The target was a bacterial rhodanese-like domain-containing protein: MNFVKNLTLSQVNSMIETLIQEMNLDQVYQAFQTPPENTVFLDIRRPEEWAEGVIPGAETIRLNNLNQVLEKLDKSKTYIVICRSGFRSEIACQEMAEAGFKNLFNFADGMLAWYEKGYPTAQVNT

The starting design was a 67-residue minibinder: METEEEKKKRTKYIFSILYKLMIIYRYLFIQILFLKKSGKDDSPEFKKLVKIKDFLYKIMVSLEDLL

The site joined a largely hydrophobic stretch near the target's N terminus, including V4, L7, M15 and I16, to a helical face bearing F87, E90, I91, Q94 and E98. Beside it lay a basic patch of R46, R84 and R88. The binder's first helix spanned the N-terminal stretch and the helical face, while the end of its second helix reached the arginines.

Every structure here, and every gain, loss or tie, was estimated by computation rather than measured. Each round made swaps in the parent, the best binder so far, and only a design that ranked better replaced it.

## Round 1: I30Q, F34I and D65Y

The binder with I30Q, F34I and D65Y ranked far worse than the parent. Its I30 had nestled against the target's M15 and I16, whereas glutamine met V12. I34 kept the target's V4 and added F3, but Y65 gave up a salt bridge to the target's R46. The binder's Y27 also lost its hydrogen bonds to the target backbone. A polar group in a greasy patch may have been costly, though no swap was isolated.

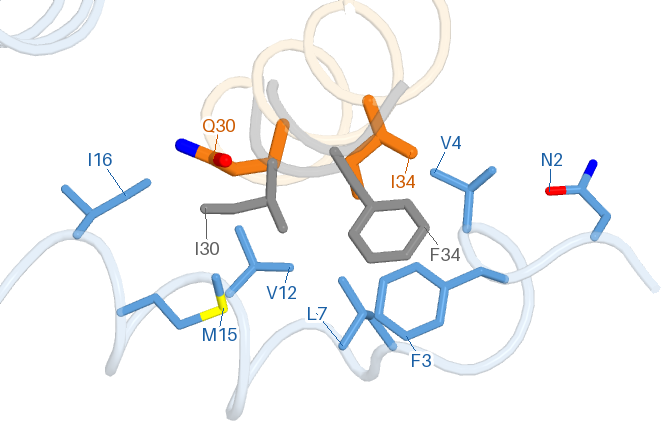
I30Q and F34I are shown near the target's V4, M15 and I16, with old side chains gray, new ones orange and target residues blue. Throughout, dashed lines are the polar contacts of just the one model drawn; some don't hold up in repeat predictions, and the text doesn't count them.

## Round 2: Y27N and K36Y

Swapping in Y27N and K36Y gave much weaker predicted binding. On the first helix, Y27 had hydrogen-bonded to the target backbone at L7, T8 and L9 and leaned on L7 and V12. The shorter asparagine hardly reached that stretch. Tyrosine at 36 could not reproduce lysine's salt bridge to the target's E98. Either loss might have accounted for the drop.

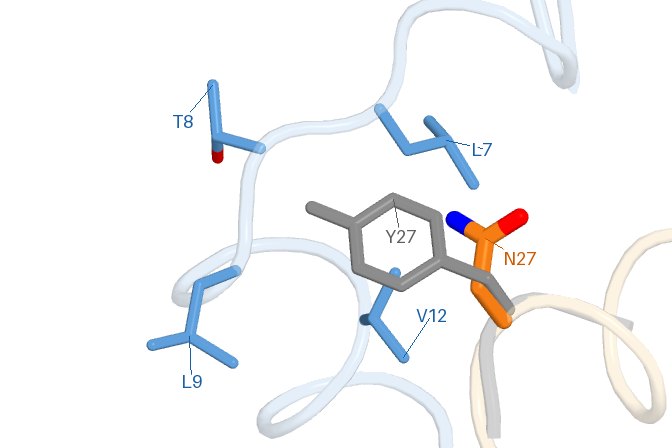
Y27N is shown beside the target's L7, T8, L9 and V12.

## Round 3: Q31M and F34Y

Q31M with F34Y left the ranking about level. Methionine stayed against the target's V4 but lacked glutamine's hydrogen bond to that backbone, and the ring at 34 shifted from the target's V4 to F3. This end of the first helix seemed to tolerate some rearrangement.

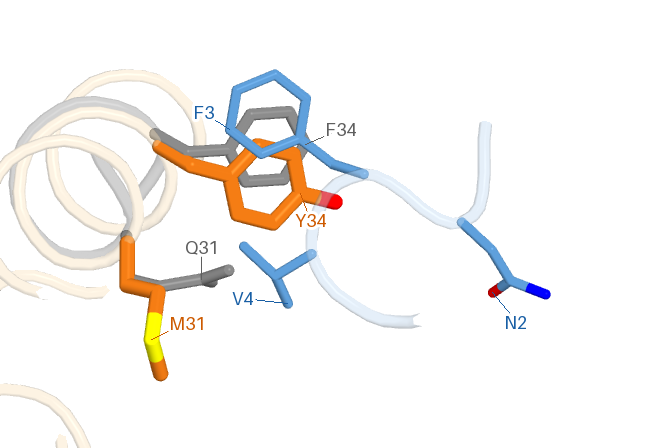
Q31M and F34Y are shown with the target's N2, F3 and V4.

## Round 4: R26W and F34L

With R26W and F34L, the design ranked far worse. Tryptophan kept arginine's hydrogen bond to the target's N13 and spread across I16, E17, I20 and Q94, but the salt bridge to E90 was gone. The binder's L34 lost touch with the target's V4. Broader contact evidently did not guarantee a better design, perhaps because the bulky ring disturbed the seating of the helix.

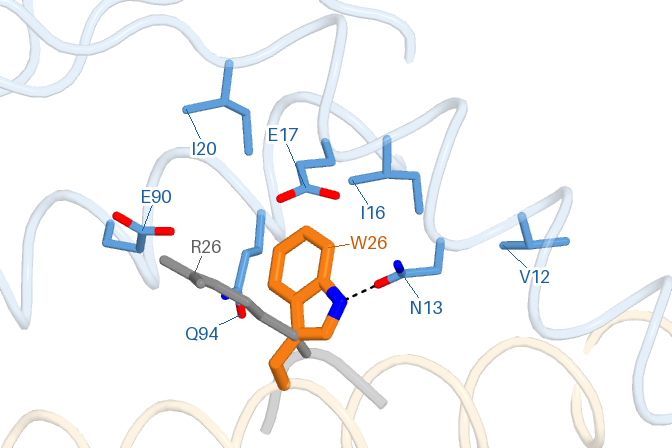
R26W is shown among the target's N13, I16, E90 and Q94.

## Round 5: F29Y and E64L

F29Y and E64L together were predicted to bind more weakly. The ring at 29 kept the target's I16 and Q94 but traded L19 for I20. On the second helix, E64 had formed a hydrogen bond to the target's S85 and a salt bridge to R88, and leucine's side chain could make neither. The binder's F15 also left the target's S85 and F87, and new polar contacts elsewhere apparently did not compensate.

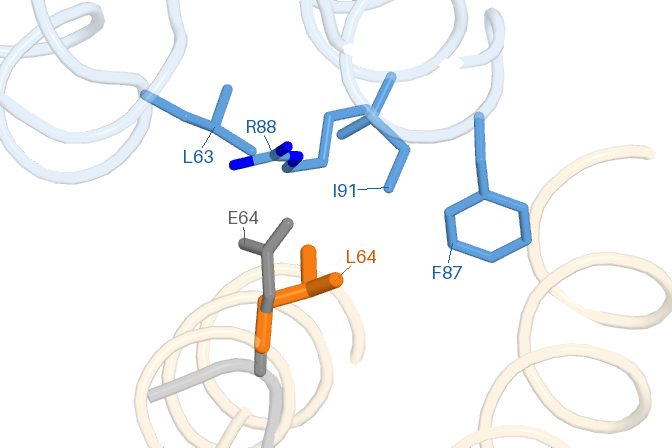
E64L is shown near the target's F87 and R88, with the old binder laid onto the new pose.

## Round 6: E4K, F34L and D41E

The trio E4K, F34L and D41E ranked about the same as the parent. Binder positions 4 and 41 had no lasting contact with the target, before or after. Leucine at 34 found the target's M15 in place of V4. Its tolerance here pointed to R26W as the likelier cause of the drop in round 4.

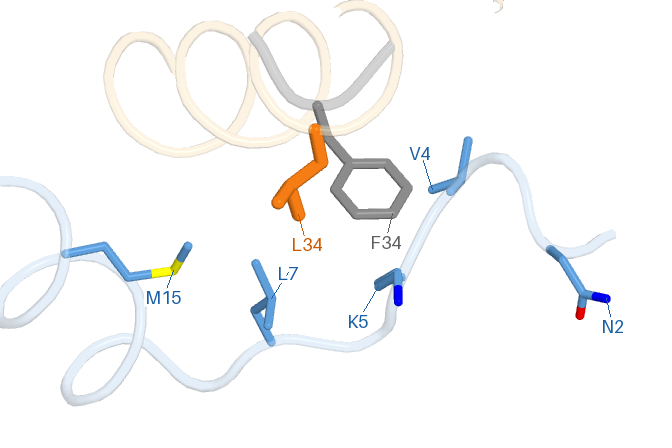
F34L is shown near the target's V4, L7 and M15.

## Round 7: I23P

I23P alone made no real difference to the ranking. Isoleucine had rested against the target's L9, which proline only grazed, and the binder's Y27 lost its hydrogen bonds to the target backbone at L7 and T8. Proline usually strains a helix, and the contacts did not explain why it was tolerated. The result did suggest that those particular hydrogen bonds were dispensable.

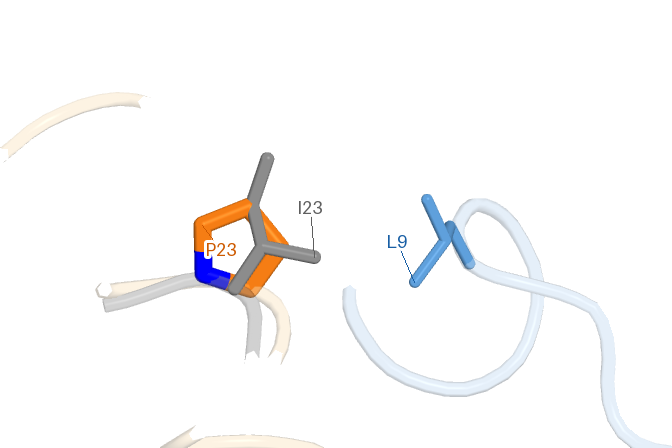
I23P is shown next to the target's L9.

## Round 8: F15V and E45Y

Predicted binding held roughly steady with F15V and E45Y. The binder's F15 had covered the target's S85 and F87, while the smaller valine just brushed F87. Position 45 stayed at the fringe with either residue. The binder's L18, Y19 and M22 also surrounded the target's F87, which may have made the ring at 15 expendable.

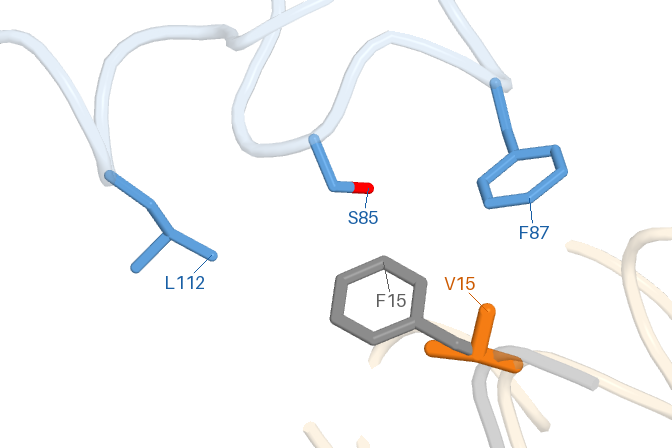
F15V is shown with the target's S85, F87 and L112.

## Round 9: V61E

V61E ranked better and became the new parent. Valine, on the second helix, had simply lain against the target's R88, whereas glutamate formed a salt bridge with R46. The likely reason for the gain was charge complementarity, since a carboxylate suits a patch crowded with arginines.

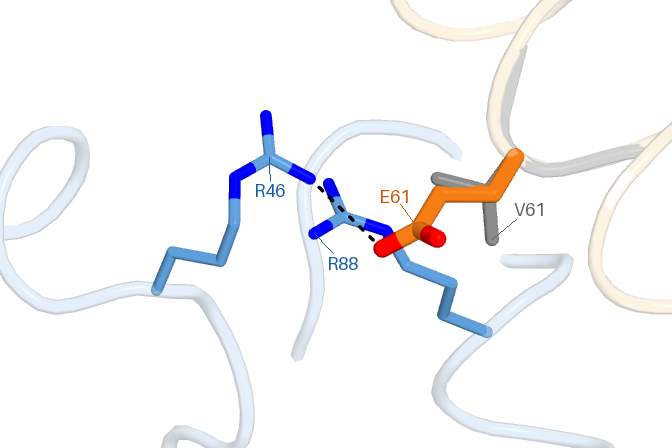
V61E is shown with the target's R46 and R88.

## Round 10: F29L and L67Y

The pair F29L and L67Y ranked far worse. In the parent, F29 had sat among the target's I16, L19 and Q94, and the terminal L67 had only skimmed R84 and S85. The new binder could not be placed reliably on the target, so there were no trustworthy contacts to explain the drop or assign it to either swap.

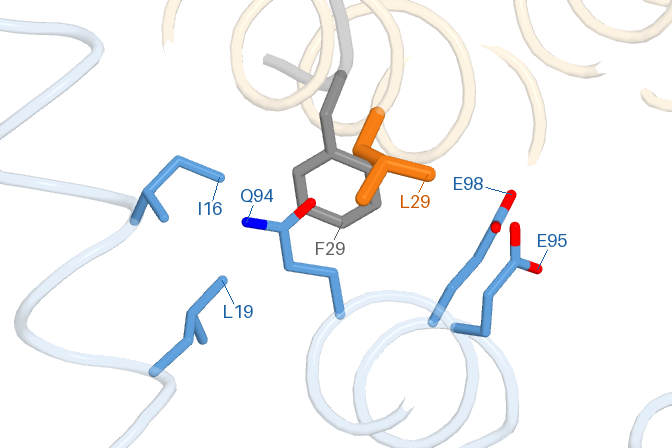
F29L is shown with the target's I16, L19, Q94 and E98.

## Round 11: K36D, E64Q and L67I

Much weaker binding was predicted for K36D, E64Q and L67I together. Aspartate at 36 replaced a salt bridge to the target's E98 with two negative charges side by side. Q64 kept the hydrogen bond to the target's S85 but lost the salt bridge to R88, and the backbone of I67 hydrogen-bonded to the target's R84. Spoiling charge pairs at both ends of the site plausibly did the damage.

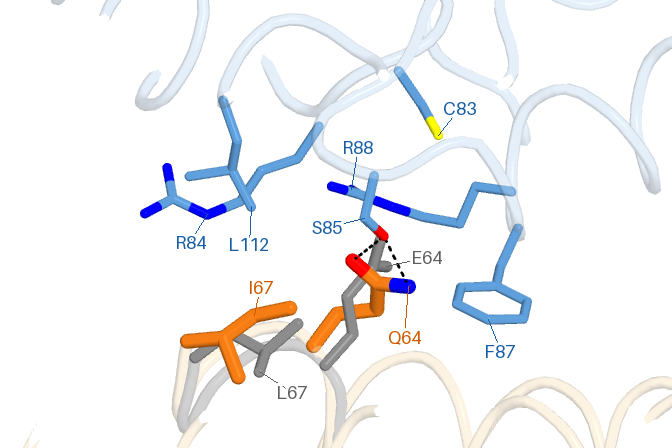
E64Q and L67I are shown near the target's R84, S85 and R88.

## Round 12: D65Q

D65Q ranked on a par with the parent. Aspartate's salt bridge to the target's R46 disappeared, and glutamine made only glancing contact there. With the binder's E61 now available to pair with that arginine, the acid at 65 may have been redundant.

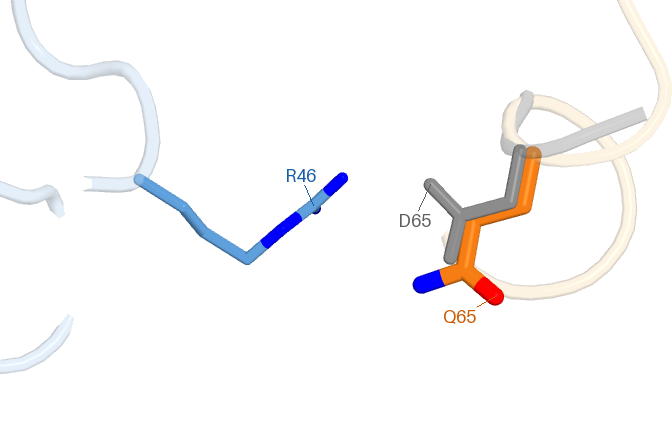
D65Q is shown beside the target's R46.

## Round 13: F29Y

On its own, F29Y ranked worse. Tyrosine preserved the contacts with the target's I16, L19 and Q94 and even added a hydrogen bond to the backbone of Q94. The contact pattern therefore offered no clear explanation. One possibility was that stripping water from the hydroxyl in this largely nonpolar spot cost more than the new bond returned.

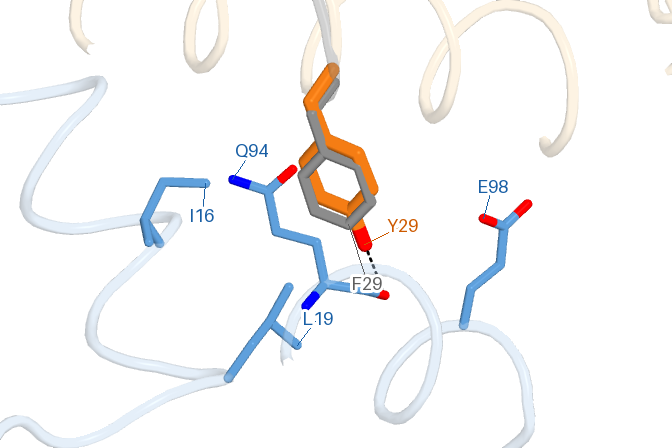
F29Y is shown among the target's I16, L19, Q94 and E98.

## Round 14: Q31L

Q31L left predicted binding essentially unchanged. Glutamine had touched the target's V4 and hydrogen-bonded to its backbone, while leucine held no consistent contact. The binder's Y19 also slipped off the target's F87. As in round 3, the hydrogen bond from position 31 appeared to be optional.

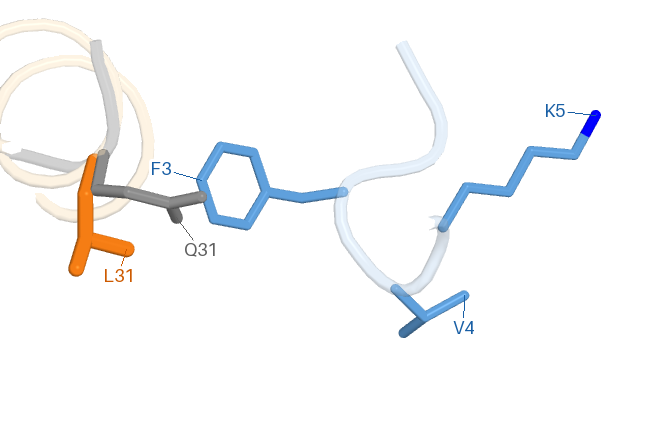
Q31L is shown near the target's F3, V4 and K5.

## Round 15: L49A and D65V

The design with L49A and D65V was predicted to bind more tightly, and both swaps were carried forward. Alanine gave up leucine's contact with the target's F3, and valine lay against R46 instead of forming a salt bridge. Meanwhile the binder's E61 gained contact with the target's R88, Y27 with V4, and Y57 a hydrogen bond to the target's N64. The helices may have settled more snugly, but neither swap could be credited alone.

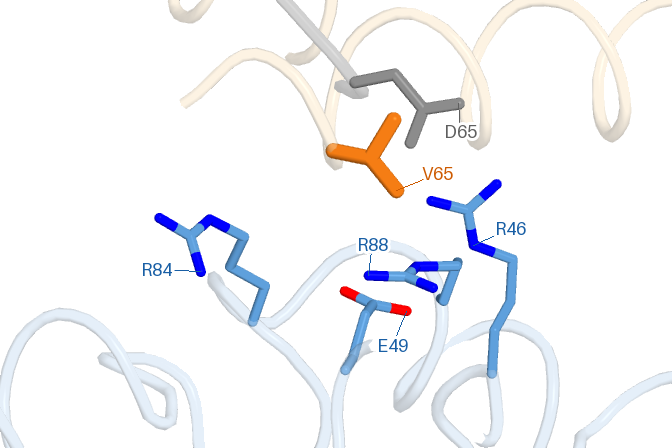
D65V is shown with the target's R46, E49, R84 and R88.

## Round 16: L67R

L67R ranked worse. The terminal leucine had touched the target's L112 and hydrogen-bonded through its backbone to R84, whereas arginine brought a positive charge near that same R84. The binder's E61 also lost a salt bridge to the target's R88, and E64 a hydrogen bond to the backbone of G86. Repulsion probably unsettled this end of the helix.

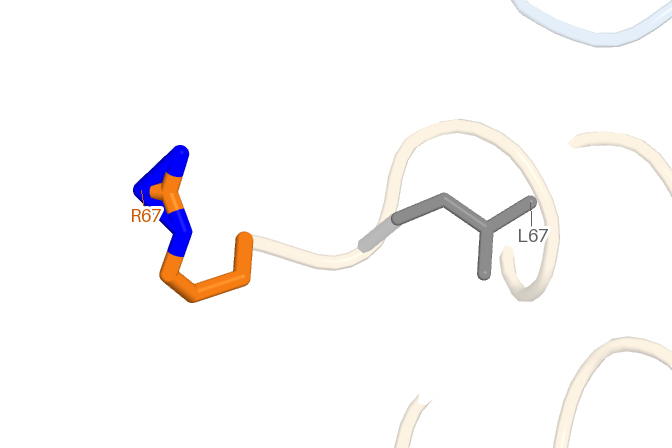
L67R is shown with the old binder laid onto the new pose and no target residue near enough to be drawn.

## Round 17: I23P, Y57A and M60I

Combining I23P, Y57A and M60I gave a design that ranked better and took over as parent. Proline again only grazed the target's L9. Alanine shed tyrosine's contacts with the target's L63 and N64 and most of its hold on I91, while position 60 moved from the target's F87 to I91. The binder's F29 and Q31 gained contacts, and R26 and Y27 lost some. Since I23P had been neutral earlier, repacking around the target's I91 was a plausible source of the gain, though no variant isolated it.

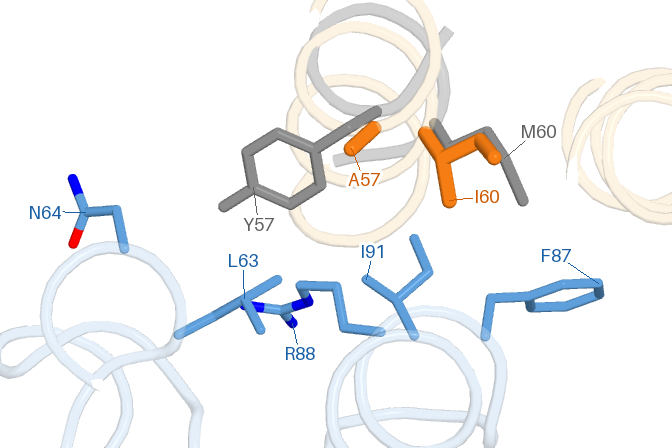
Y57A and M60I are shown near the target's L63, N64, F87 and I91.

## Round 18: E64Q

E64Q by itself was predicted to bind more weakly. In this parent, E64 hydrogen-bonded to the target's S85 and to the backbone from S85 through R88, and formed a salt bridge with R88. Glutamine kept the S85 hydrogen bond and still touched R88, but lost the backbone network and the charge pair. The binder's V65 and L67 lost contacts too. The two residues are nearly the same size, so the site apparently called for a carboxylate, consistent with rounds 5 and 11.

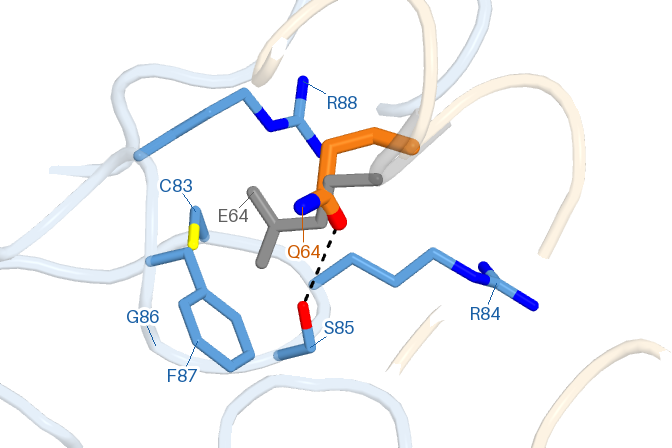
E64Q is shown against the target's segment from C83 to R88.

## The final design and what the target wants

The best design came from round 17. It carried I23P, L49A, Y57A, M60I, V61E and D65V, ranked far better than the start, and had a confidently predicted interface.

Its sequence was: METEEEKKKRTKYIFSILYKLMPIYRYLFIQILFLKKSGKDDSPEFKKAVKIKDFLAKIIESLEVLL

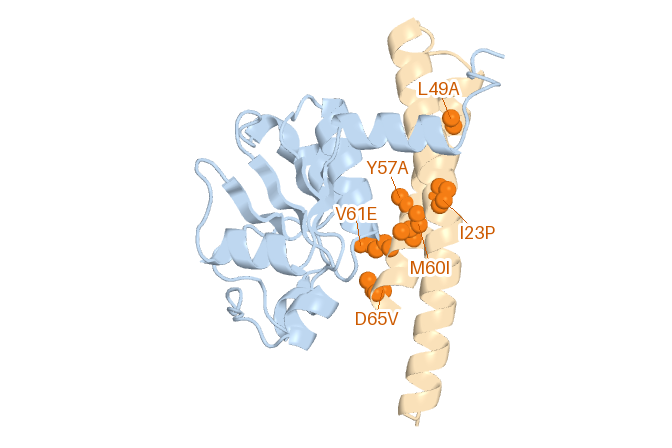
The final complex is shown with the target pale blue, the binder pale orange and the side chains that differ from the start as orange spheres.

The predictions favored acids facing the target's basic patch. The binder's E64 engaged the S85 to R88 segment, and its E61 paired with R46 and R88, each supported by a single swap. With E61 present, position 65 needed no charge, and the final design had valine there. Leucine suited the terminus better than arginine.

Across the middle, the predictions favored phenylalanine at 29, against the target's I16 and L19. In the final model, the binder's I30 covered the target's M15 and I16, its L18, Y19 and M22 surrounded F87, and its Y25 and I60 met I91. The binder's R26 and K36 answered the target's E90 and E98, although these two, like I30, were only changed alongside other residues. Binder positions 15, 23, 31 and 34 were more forgiving.

The clearest things to avoid, by these estimates, were a neutral residue at 64, a hydroxyl on the ring at 29, and a charge placed beside a like charge on the target.